# Designing a minibinder for a DUF507 protein

The target is a DUF507 domain-containing protein from unclassified candidate division Zixibacteria.

Target sequence: MQRFVNYFDYLEEEIKLKKLQRIADVLCFLIVRKKLSIPEAEEKIQEARREAQEIVPDQMETFDLIYTNRFRRLIDQYLKRPPSPK

Starting binder: MSKKKKKRKLIFLAMMLVDASGDFPEQFRKFIEKLAEKDPEMKEAASDFLKAIDNGNVKLKDITKGIVEAVDFMVERGNDEVIKEVIKELA

Modelled complex:
């Protein structure tokens, strides 16, 4: 049995998410294209977190779960993988 | 904290999970399927929406509305913690 649901004010959430997505896309691009050293990538993560804190100060645990963890996985995948010895 | 504000936080978390995926119809499908593993009524409640996804008839705006409805359905059934668990699994 389906319940009625009222929708209010989700446009603010969508605007915030687009801002966060823009920040994350830039950093993901830099990591995947190997434009950063590992220390530079870690510094860029902290800059992204500071920007996110201004947008969603009460949702930083959410940002870290979804985006910060993704950035660290990308660092492992693209920046920490040495070439295989042949 | 009000129940409305708690629900909005869960909605925002799910919206971010889906937006971050790069394949919002598929991430929404996974979200619903994982919820349905814990609450089988979720699968029937979302069946028409899942069919719309299969047919390619769904925009991001529609996915956002689907997230709000799914979270509301689960919260009304006392499944707030299930939502958090599922999102952590998919993150």
């Amino acid at each position: 049995m389906q319940r009625f649901v009222n929708y209010f004010d989700y446009l603010e959430e969508e605007i915030k998410l687009k801002k966060l997505q823009r920040i994350a896309d830039v950093l993901c691009f830099l990591i995947v294209r190997k434009k950063l050293s590992i220390p530079e990538a870690e510094e860029k993560i902290q800059e992204a977190r500071r920007e996110a804190q201004e947008i969603v100060p009460d949702q930083m645990e959410t940002f870290d779960l979804i985006y910060t963890n993704r950035f660290r996985r990308l660092i492992d995948q693209y920046l920490k993988r040495p070439p295989s010895p042949k | 904290m009000s129940k409305k504000k708690k629900k909005r936080k869960l909605i925002f978390l799910a919206m971010m999970l889906v937006d971050a995926s790069g394949d919002f119809p598929e991430q929404f499908r996974k979200f619903i399927e994982k919820l349905a593993e814990k609450d089988p009524e979720m699968k029937e409640a979302a069946s028409d929406f899942l069919k719309a996804i299969d047919n390619g008839n769904v925009k991001l705006k529609d996915i956002t509305k689907g997230i709000v409805e799914a979270v509301d359905f689960m919260v009304e059934r006392g499944n707030d913690e299930v939502i958090k668990e599922v999102i952590k699994e998919l993150a």

Every structure and binding effect described here, however plausible, is computed rather than measured.

## 1. Ala91Val

Problem: What happens when the binder's last residue grows a little, through Ala91Val?

Solution: The mutant is strongly disfavored by the calculation. Valine rests against target Leu65 and Ile66 just as alanine does, while binder Leu17 loses touch with Ile66. A branched side chain may fit awkwardly here, but the contacts hardly account for so large a penalty. The starting design remains the running best.

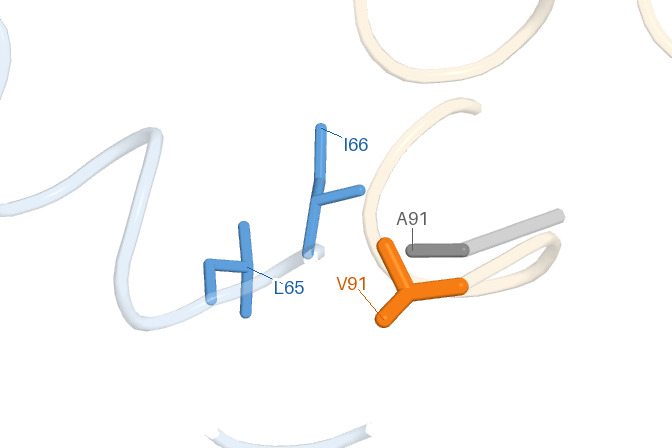
Ala91Val beside target Leu65 and Ile66, with the old side chain in gray, the new one in orange and target residues in blue. Only one of the repeated predictions is pictured each time, with dashes for its possible hydrogen bonds; a bond that most other predictions lack is treated as absent in the text.

## 2. Leu13Gln/Lys65Glu

Problem: How does the binder fare with Leu13Gln/Lys65Glu, in its first and fourth helices?

Solution: The calculation favors the pair, which becomes the running best. Binder Leu13 lies against target Thr62 and Ile66, whereas glutamine keeps only Thr62, and binder Leu17 also draws back from Ile66. Binder Lys65 merely grazes target Tyr7, but glutamate settles against both Tyr7 and Val5. A polar amide may suit the neighborhood of a threonine, and the new packing may help, though neither mutation can be credited alone.

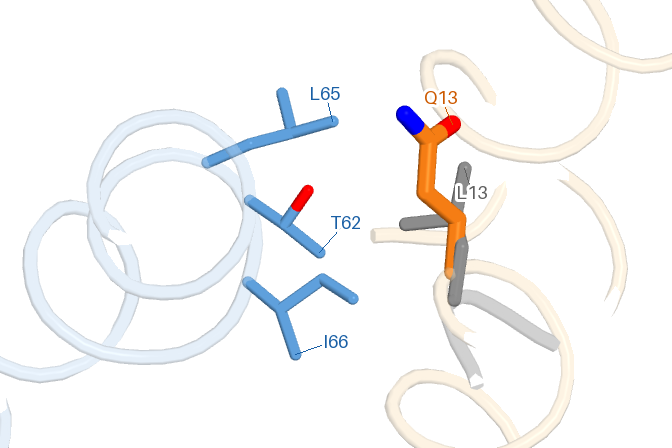
Leu13Gln with target Thr62, Leu65 and Ile66.

## 3. Met15Phe

Problem: What does an aromatic ring do in the binder's first helix, with Met15Phe?

Solution: It is heavily disfavored by the calculation. Methionine stretches across target Tyr10, Glu13, Glu14 and Leu17, and phenylalanine retains only Leu17. Binder Asp19 also loses its backbone hydrogen bond to target Gln21, although a few contacts form elsewhere. A stiff ring probably cannot follow this partly acidic surface as a flexible chain can. Met15 stays.

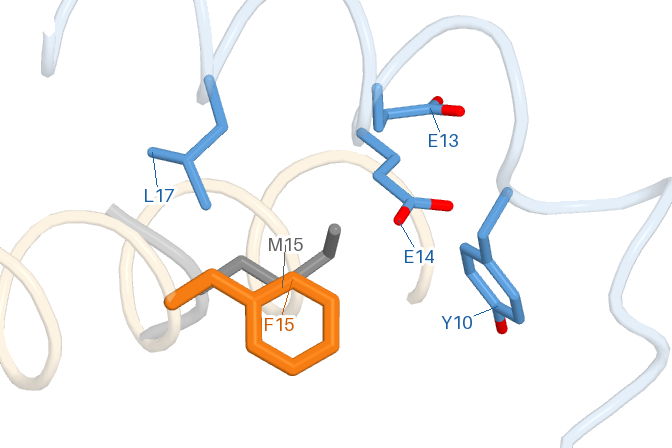
Met15Phe with target Tyr10, Glu13, Glu14 and Leu17.

## 4. Ala20Val

Problem: Further along the same helix, what is the effect of Ala20Val?

Solution: The calculation disfavors it, so Ala20 is kept. Alanine touches target Tyr67 and makes a backbone hydrogen bond to Arg70. Valine preserves both and adds Ile66, but binder Met15 slips off target Tyr10 and binder Asp19 off target Leu17. The extra bulk may nudge the helix, and valine is also a poorer helix former than alanine.

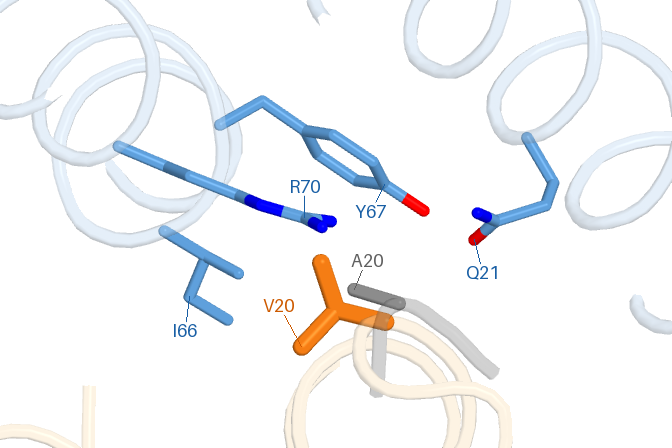
Ala20Val with target Gln21, Ile66, Tyr67 and Arg70.

## 5. Met1Pro

Problem: How does Met1Pro, at the binder's N-terminus, compare with the running best?

Solution: The calculation sees essentially no difference. Neither residue makes lasting contact with the target, and proline's rigid ring presumably has little to disturb at the tip of the chain. The mutation is not carried forward.

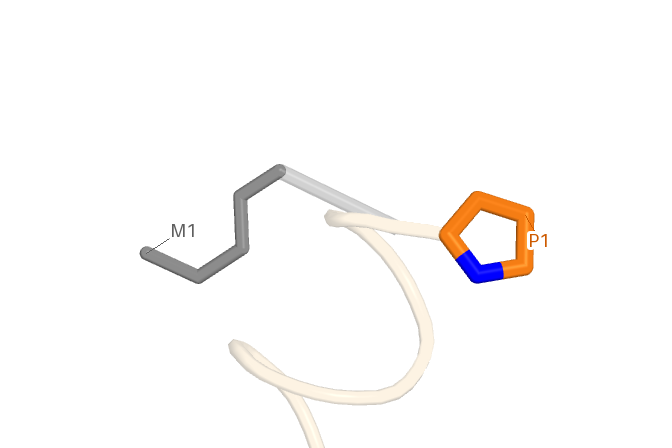
Met1Pro, with the old binder laid onto the new pose and no target residue near enough to draw.

## 6. Arg8Gln/Lys9Arg

Problem: What follows from Arg8Gln/Lys9Arg, early in the binder's first helix?

Solution: The mutant is neither favored nor disfavored by the calculation. Binder Arg8 forms a salt bridge with target Glu13, hydrogen-bonds to the backbone of Asp9 and leans on Tyr10. Glutamine holds only Tyr10, now with a hydrogen bond. Meanwhile, where binder Lys9 just brushes target Gln59, arginine reaches Asp58 for a salt bridge and a bond to its backbone. The gain plausibly offsets the loss, and the running best stands.

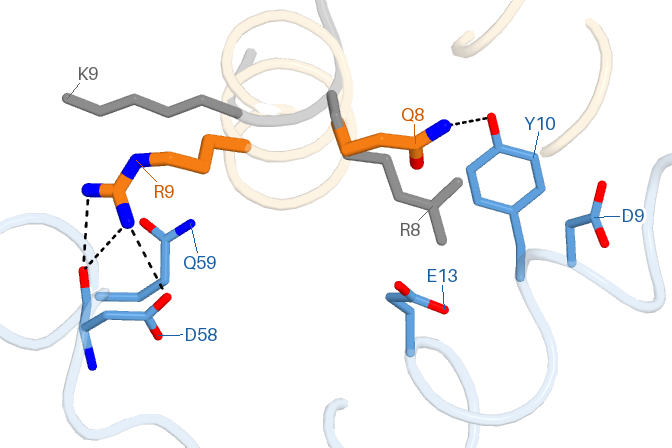
Arg8Gln/Lys9Arg with target Asp9, Tyr10, Glu13, Asp58 and Gln59.

## 7. Met16Gly/Lys61Glu

Problem: Where does Met16Gly/Lys61Glu, in the binder's first and fourth helices, leave the design?

Solution: The calculation disfavors it severely and finds no reliable way to place it on the target. In the running best, binder Met16 nestles among target Leu17, Thr62, Phe63, Ile66 and Tyr67, and binder Lys61 lies on target Tyr7. Glycine would leave that largely hydrophobic pocket empty and loosen the helix. This is a likely cause, though the charge reversal at position 61 may contribute. Both mutations are dropped.

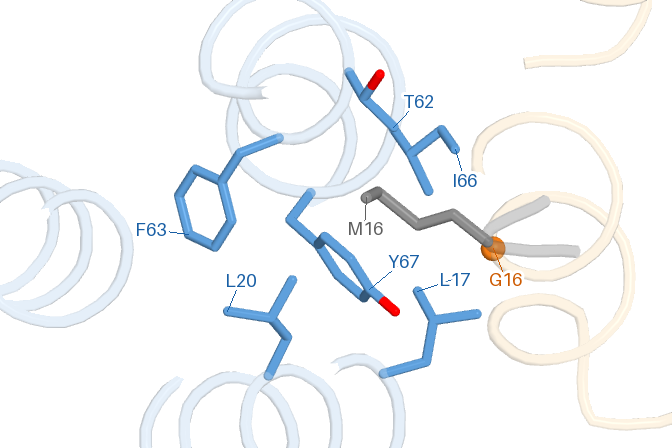
Met16Gly with target Leu17, Leu20, Thr62, Phe63, Ile66 and Tyr67.

## 8. Leu17His/Lys61Ser

Problem: In those same two helices, what comes of Leu17His/Lys61Ser?

Solution: This pair is strongly disfavored by the calculation and is discarded. Histidine only skims target Ile66, as leucine does, and serine still meets target Tyr7. Elsewhere, binder Met15 loses target Tyr10 and binder Leu60 loses target Glu14. These modest shifts leave the size of the penalty unexplained, though a polar histidine could upset the binder's own packing.

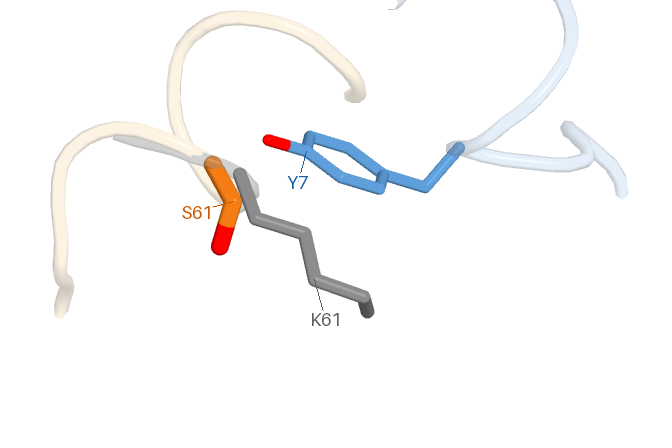
Lys61Ser beside target Tyr7.

## 9. Ile11Val/Asp19Ala

Problem: What happens when Ile11Val/Asp19Ala shortens two side chains of the binder's first helix?

Solution: The calculation rates it about level with the running best, which is retained. Valine covers target Tyr10 as isoleucine does. Alanine keeps the backbone hydrogen bond to target Gln21 and removes a negative charge that sits close to target Glu14, but gives up packing on target Leu17. Relief from repulsion may be cancelled by lost packing, which includes that of binder Met15, Leu60 and Thr64.

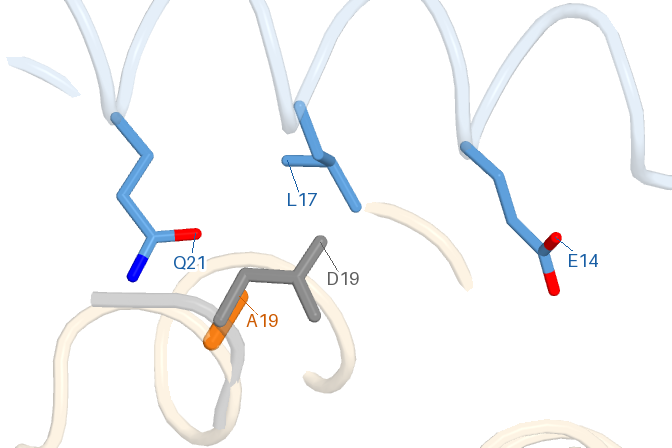
Asp19Ala with target Glu14, Leu17 and Gln21.

## 10. Gln13Ser/Met16Leu

Problem: How does the binder's first helix respond to Gln13Ser/Met16Leu?

Solution: The calculation has no real preference, so neither mutation is adopted. Serine keeps glutamine's contact with target Thr62 and adds a hydrogen bond to it. Leucine occupies much the same pocket as methionine, exchanging target Phe63 for Leu20. With serine alongside, at least, the pocket seems to accept another aliphatic side chain of similar size.

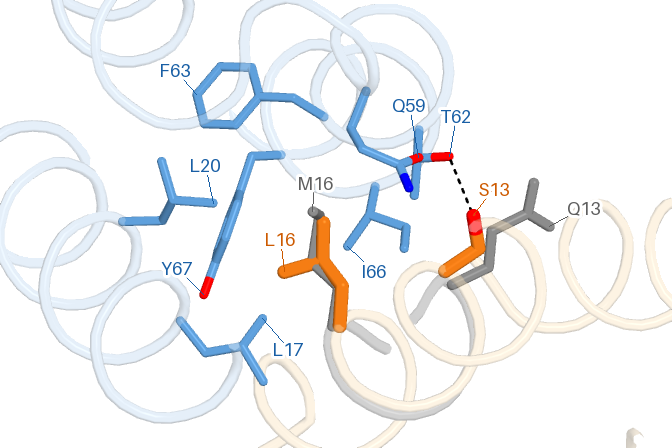
Gln13Ser/Met16Leu with target Leu17, Leu20, Gln59, Thr62, Phe63, Ile66 and Tyr67.

## 11. Val68Pro/Ala91Leu

Problem: What is the result of Val68Pro/Ala91Leu, in the binder's fourth helix and at its C-terminus?

Solution: The mutant is sharply disfavored by the calculation, which yields no trustworthy complex. In the running best, binder Val68 packs against target Val5 and Tyr10, while binder Ala91 touches target Leu65 and Ile66 and makes a backbone hydrogen bond to Arg73. Proline tends to break helices, and leucine may repeat valine's trouble at position 91. Either could be responsible, and neither is kept.

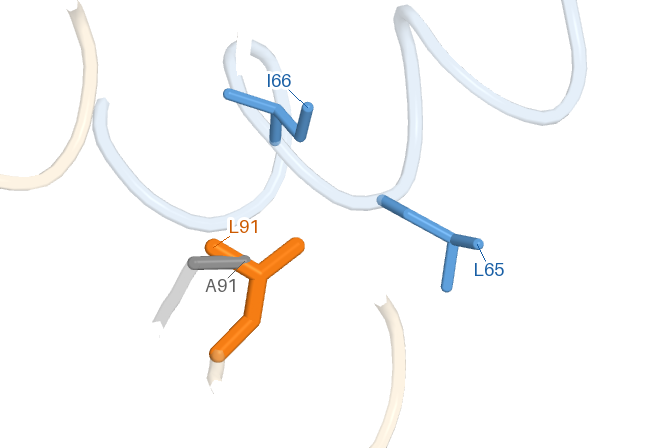
Ala91Leu beside target Leu65 and Ile66.

## 12. Ala20Gly/Val68Leu

Problem: What if one helical binder residue shrinks and another grows, with Ala20Gly/Val68Leu?

Solution: The calculation disfavors this by a wide margin, leaving the running best in place. Leucine adds target Tyr7 to valine's contacts with Val5 and Tyr10. Glycine keeps the backbone bond to target Arg70 but loses Tyr67. Nearby, binder Met16 loses target Ile66 and binder Asp19 its bond to target Gln21. A slackened first helix would fit these losses, although leucine's share is unknown.

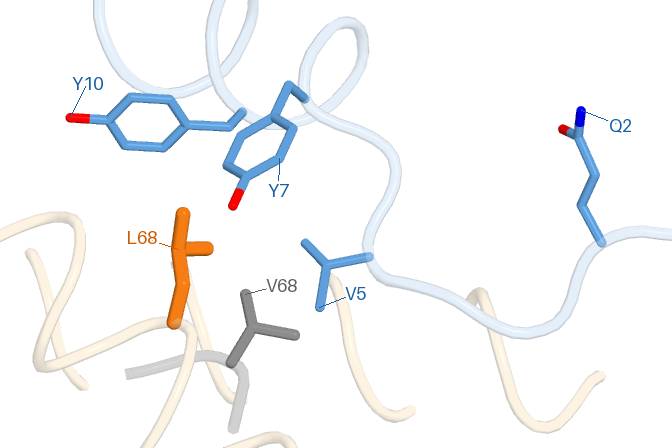
Val68Leu with target Gln2, Val5, Tyr7 and Tyr10.

## 13. Met15Arg/Asp19Tyr

Problem: What does Met15Arg/Asp19Tyr do, at positions one turn apart on the binder's first helix?

Solution: It is favored by the calculation and becomes the running best. Where methionine simply lies against target Glu13 and Glu14, arginine forms salt bridges with both, losing Tyr10 but still packing on Leu17. Tyrosine removes aspartate's like charge beside target Glu14 and hydrogen-bonds to that glutamate instead. It also packs along target Glu14, Leu17 and Lys18 and keeps the backbone bond to Gln21. Together, the mutations appear to complement this acidic patch much better.

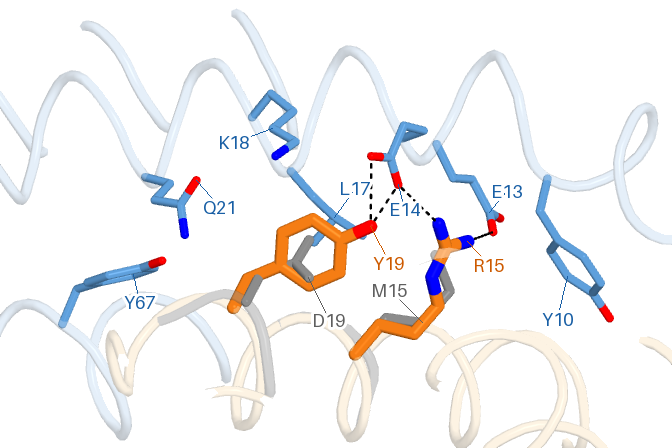
Met15Arg/Asp19Tyr with target Tyr10, Glu13, Glu14, Leu17, Lys18 and Gln21.

## 14. Asn57Lys

Problem: What does a positive charge in a binder loop do, with Asn57Lys?

Solution: The outcome of the calculation is effectively unchanged. Neither asparagine nor lysine engages the target consistently, so the charge probably has no partner there. Asn57 stays.

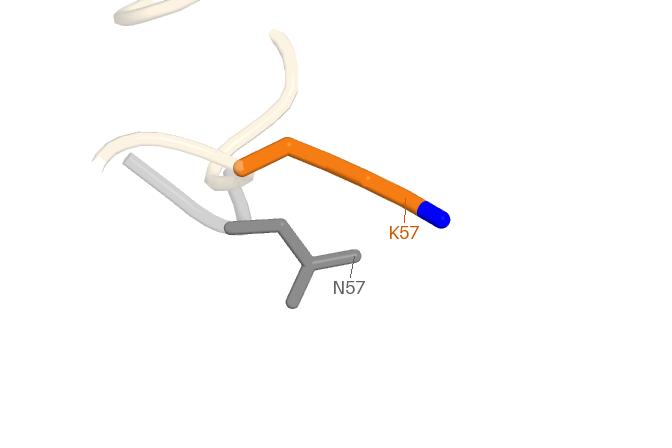
Asn57Lys, with no target residue near enough to draw.

## 15. Met16Tyr

Problem: How does the design take Met16Tyr, in the binder's first helix?

Solution: Tyrosine is strongly disfavored by the calculation. It keeps all of methionine's pocket contacts and adds target Leu20, yet binder Arg15 loses its salt bridge to target Glu14, and binder Arg8 and Lys9 lose packing on target Asp9 and Gln59, respectively. The ring may be too bulky, or its hydroxyl too polar, for the pocket. Touching more of the target need not improve predicted binding, and Met16 remains.

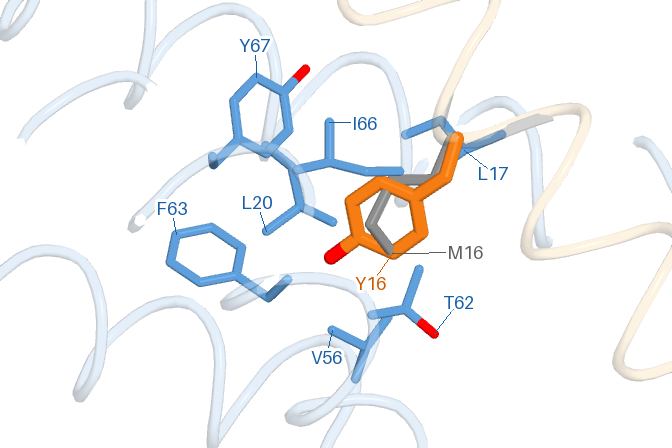
Met16Tyr with target Leu17, Leu20, Val56, Thr62, Phe63, Ile66 and Tyr67.

## 16. Arg15Thr

Problem: What about Arg15Thr, which puts a short polar residue in the binder's first helix?

Solution: The calculation comes down heavily against it, and Arg15 stays. Threonine still touches target Leu17, but the salt bridges to Glu13 and Glu14 vanish. This single mutation shows that arginine matters in this design. Since phenylalanine also does poorly compared with methionine, the position seems to need a long, flexible chain, with positive charge a likely bonus.

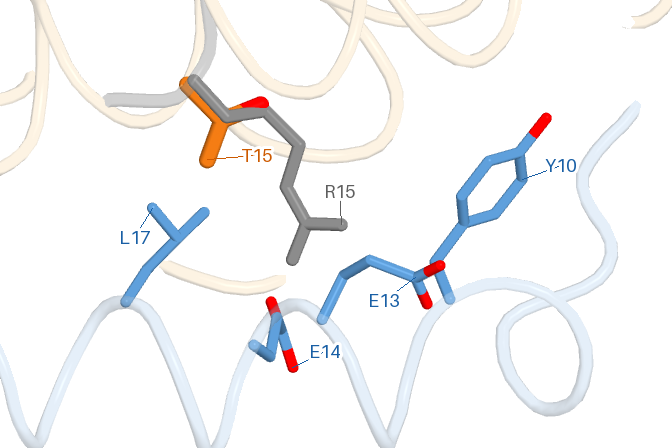
Arg15Thr with target Tyr10, Glu13, Glu14 and Leu17.

## 17. Ala14Val

Problem: One residue earlier in the binder, what does Ala14Val do?

Solution: The calculation favors it, making this mutant the running best. Neither alanine nor valine has a stable contact with the target, so the interface offers no explanation. Valine might pack better within the binder and steady the first helix, but that is conjecture.

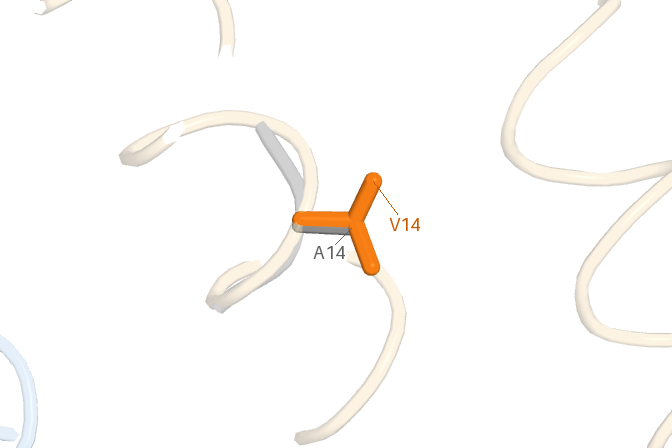
Ala14Val, with no target residue near enough to draw.

## 18. Lys61Arg/Ala91Asn

Problem: How does Lys61Arg/Ala91Asn, in the binder's fourth helix and at its C-terminus, compare?

Solution: The pair is neutral in the calculation and is not taken up. Arginine lies on target Tyr7 as lysine does. Asparagine keeps alanine's contacts with target Leu65 and Ile66 and gains a backbone hydrogen bond to Arg73. Unless arginine masks a cost, size alone cannot explain valine's penalty at position 91, and shape or polarity may matter.

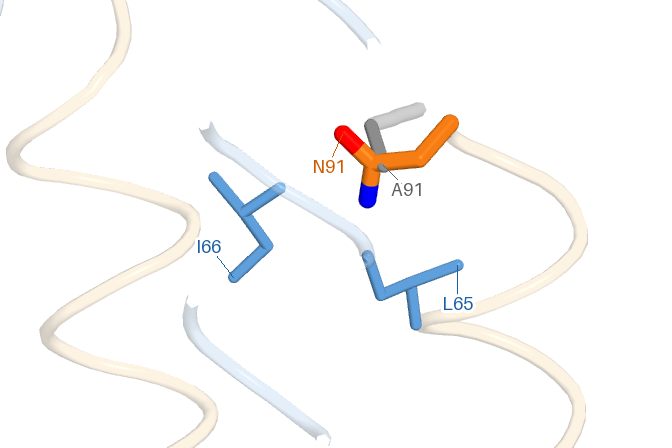
Ala91Asn beside target Leu65 and Ile66.

## 19. Ile11Phe/Tyr19Asn

Problem: What happens when Ile11Phe/Tyr19Asn adds one ring to the binder's first helix and removes another?

Solution: The mutant is disfavored by the calculation, and both mutations are dropped. Phenylalanine packs on target Tyr10 and Glu13, where isoleucine only brushes Tyr10. Asparagine stays with target Gln21 but loses tyrosine's packing on Glu14 and Leu17. Binder Arg15 also loses its salt bridge to target Glu13. The missing tyrosine, crowding by phenylalanine, or both could be the cause.

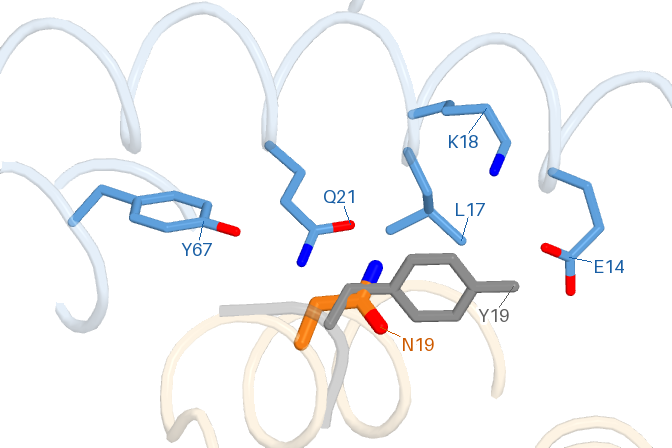
Tyr19Asn with target Glu14, Leu17, Lys18, Gln21 and Tyr67.

## What this target wants

The overall best design carries Leu13Gln/Ala14Val/Met15Arg/Asp19Tyr/Lys65Glu. The calculation strongly favors it over the start and models its interface with confidence.

Final binder: MSKKKKKRKLIFQVRMLVYASGDFPEQFRKFIEKLAEKDPEMKEAASDFLKAIDNGNVKLKDITEGIVEAVDFMVERGNDEVIKEVIKELA

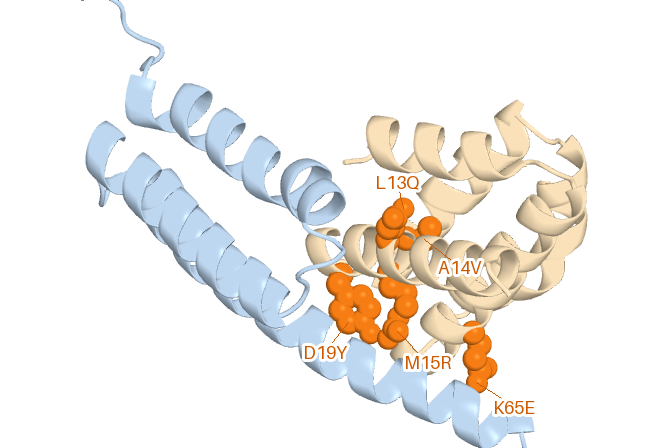
The final complex, with the target in pale blue, the binder in pale orange and side chains that differ from the start as orange spheres.

The predictions favor an interface carried mainly by the binder's first helix. Position 16 suits a medium aliphatic side chain, methionine or perhaps leucine, in the pocket formed by target Leu17, Thr62, Phe63, Ile66 and Tyr67. Binder Phe12, never varied, covers target Glu13, Leu17, Val56 and Gln59. Position 13 accepts a polar residue near target Thr62, and position 20 does best as alanine against target Tyr67.

Facing the target's acidic patch at Glu13 and Glu14, the predictions favor arginine at binder position 15 together with tyrosine at 19, while binder Arg8 also pairs with Glu13. Binder Lys61, Thr64 and Val68 add packing on target Tyr7 and Tyr10, and binder Lys88 and Ala91 meet the patch at target Leu65 and Ile66. Valine at binder position 14 is favored without touching the target.

The predictions argue against tyrosine at binder position 16, phenylalanine or threonine at 15, and valine at 20 or 91. Glycine and proline in the contacting helices also look risky, though they appear only in paired mutations. Overall, fit and complementary charge seem to count for more than added bulk.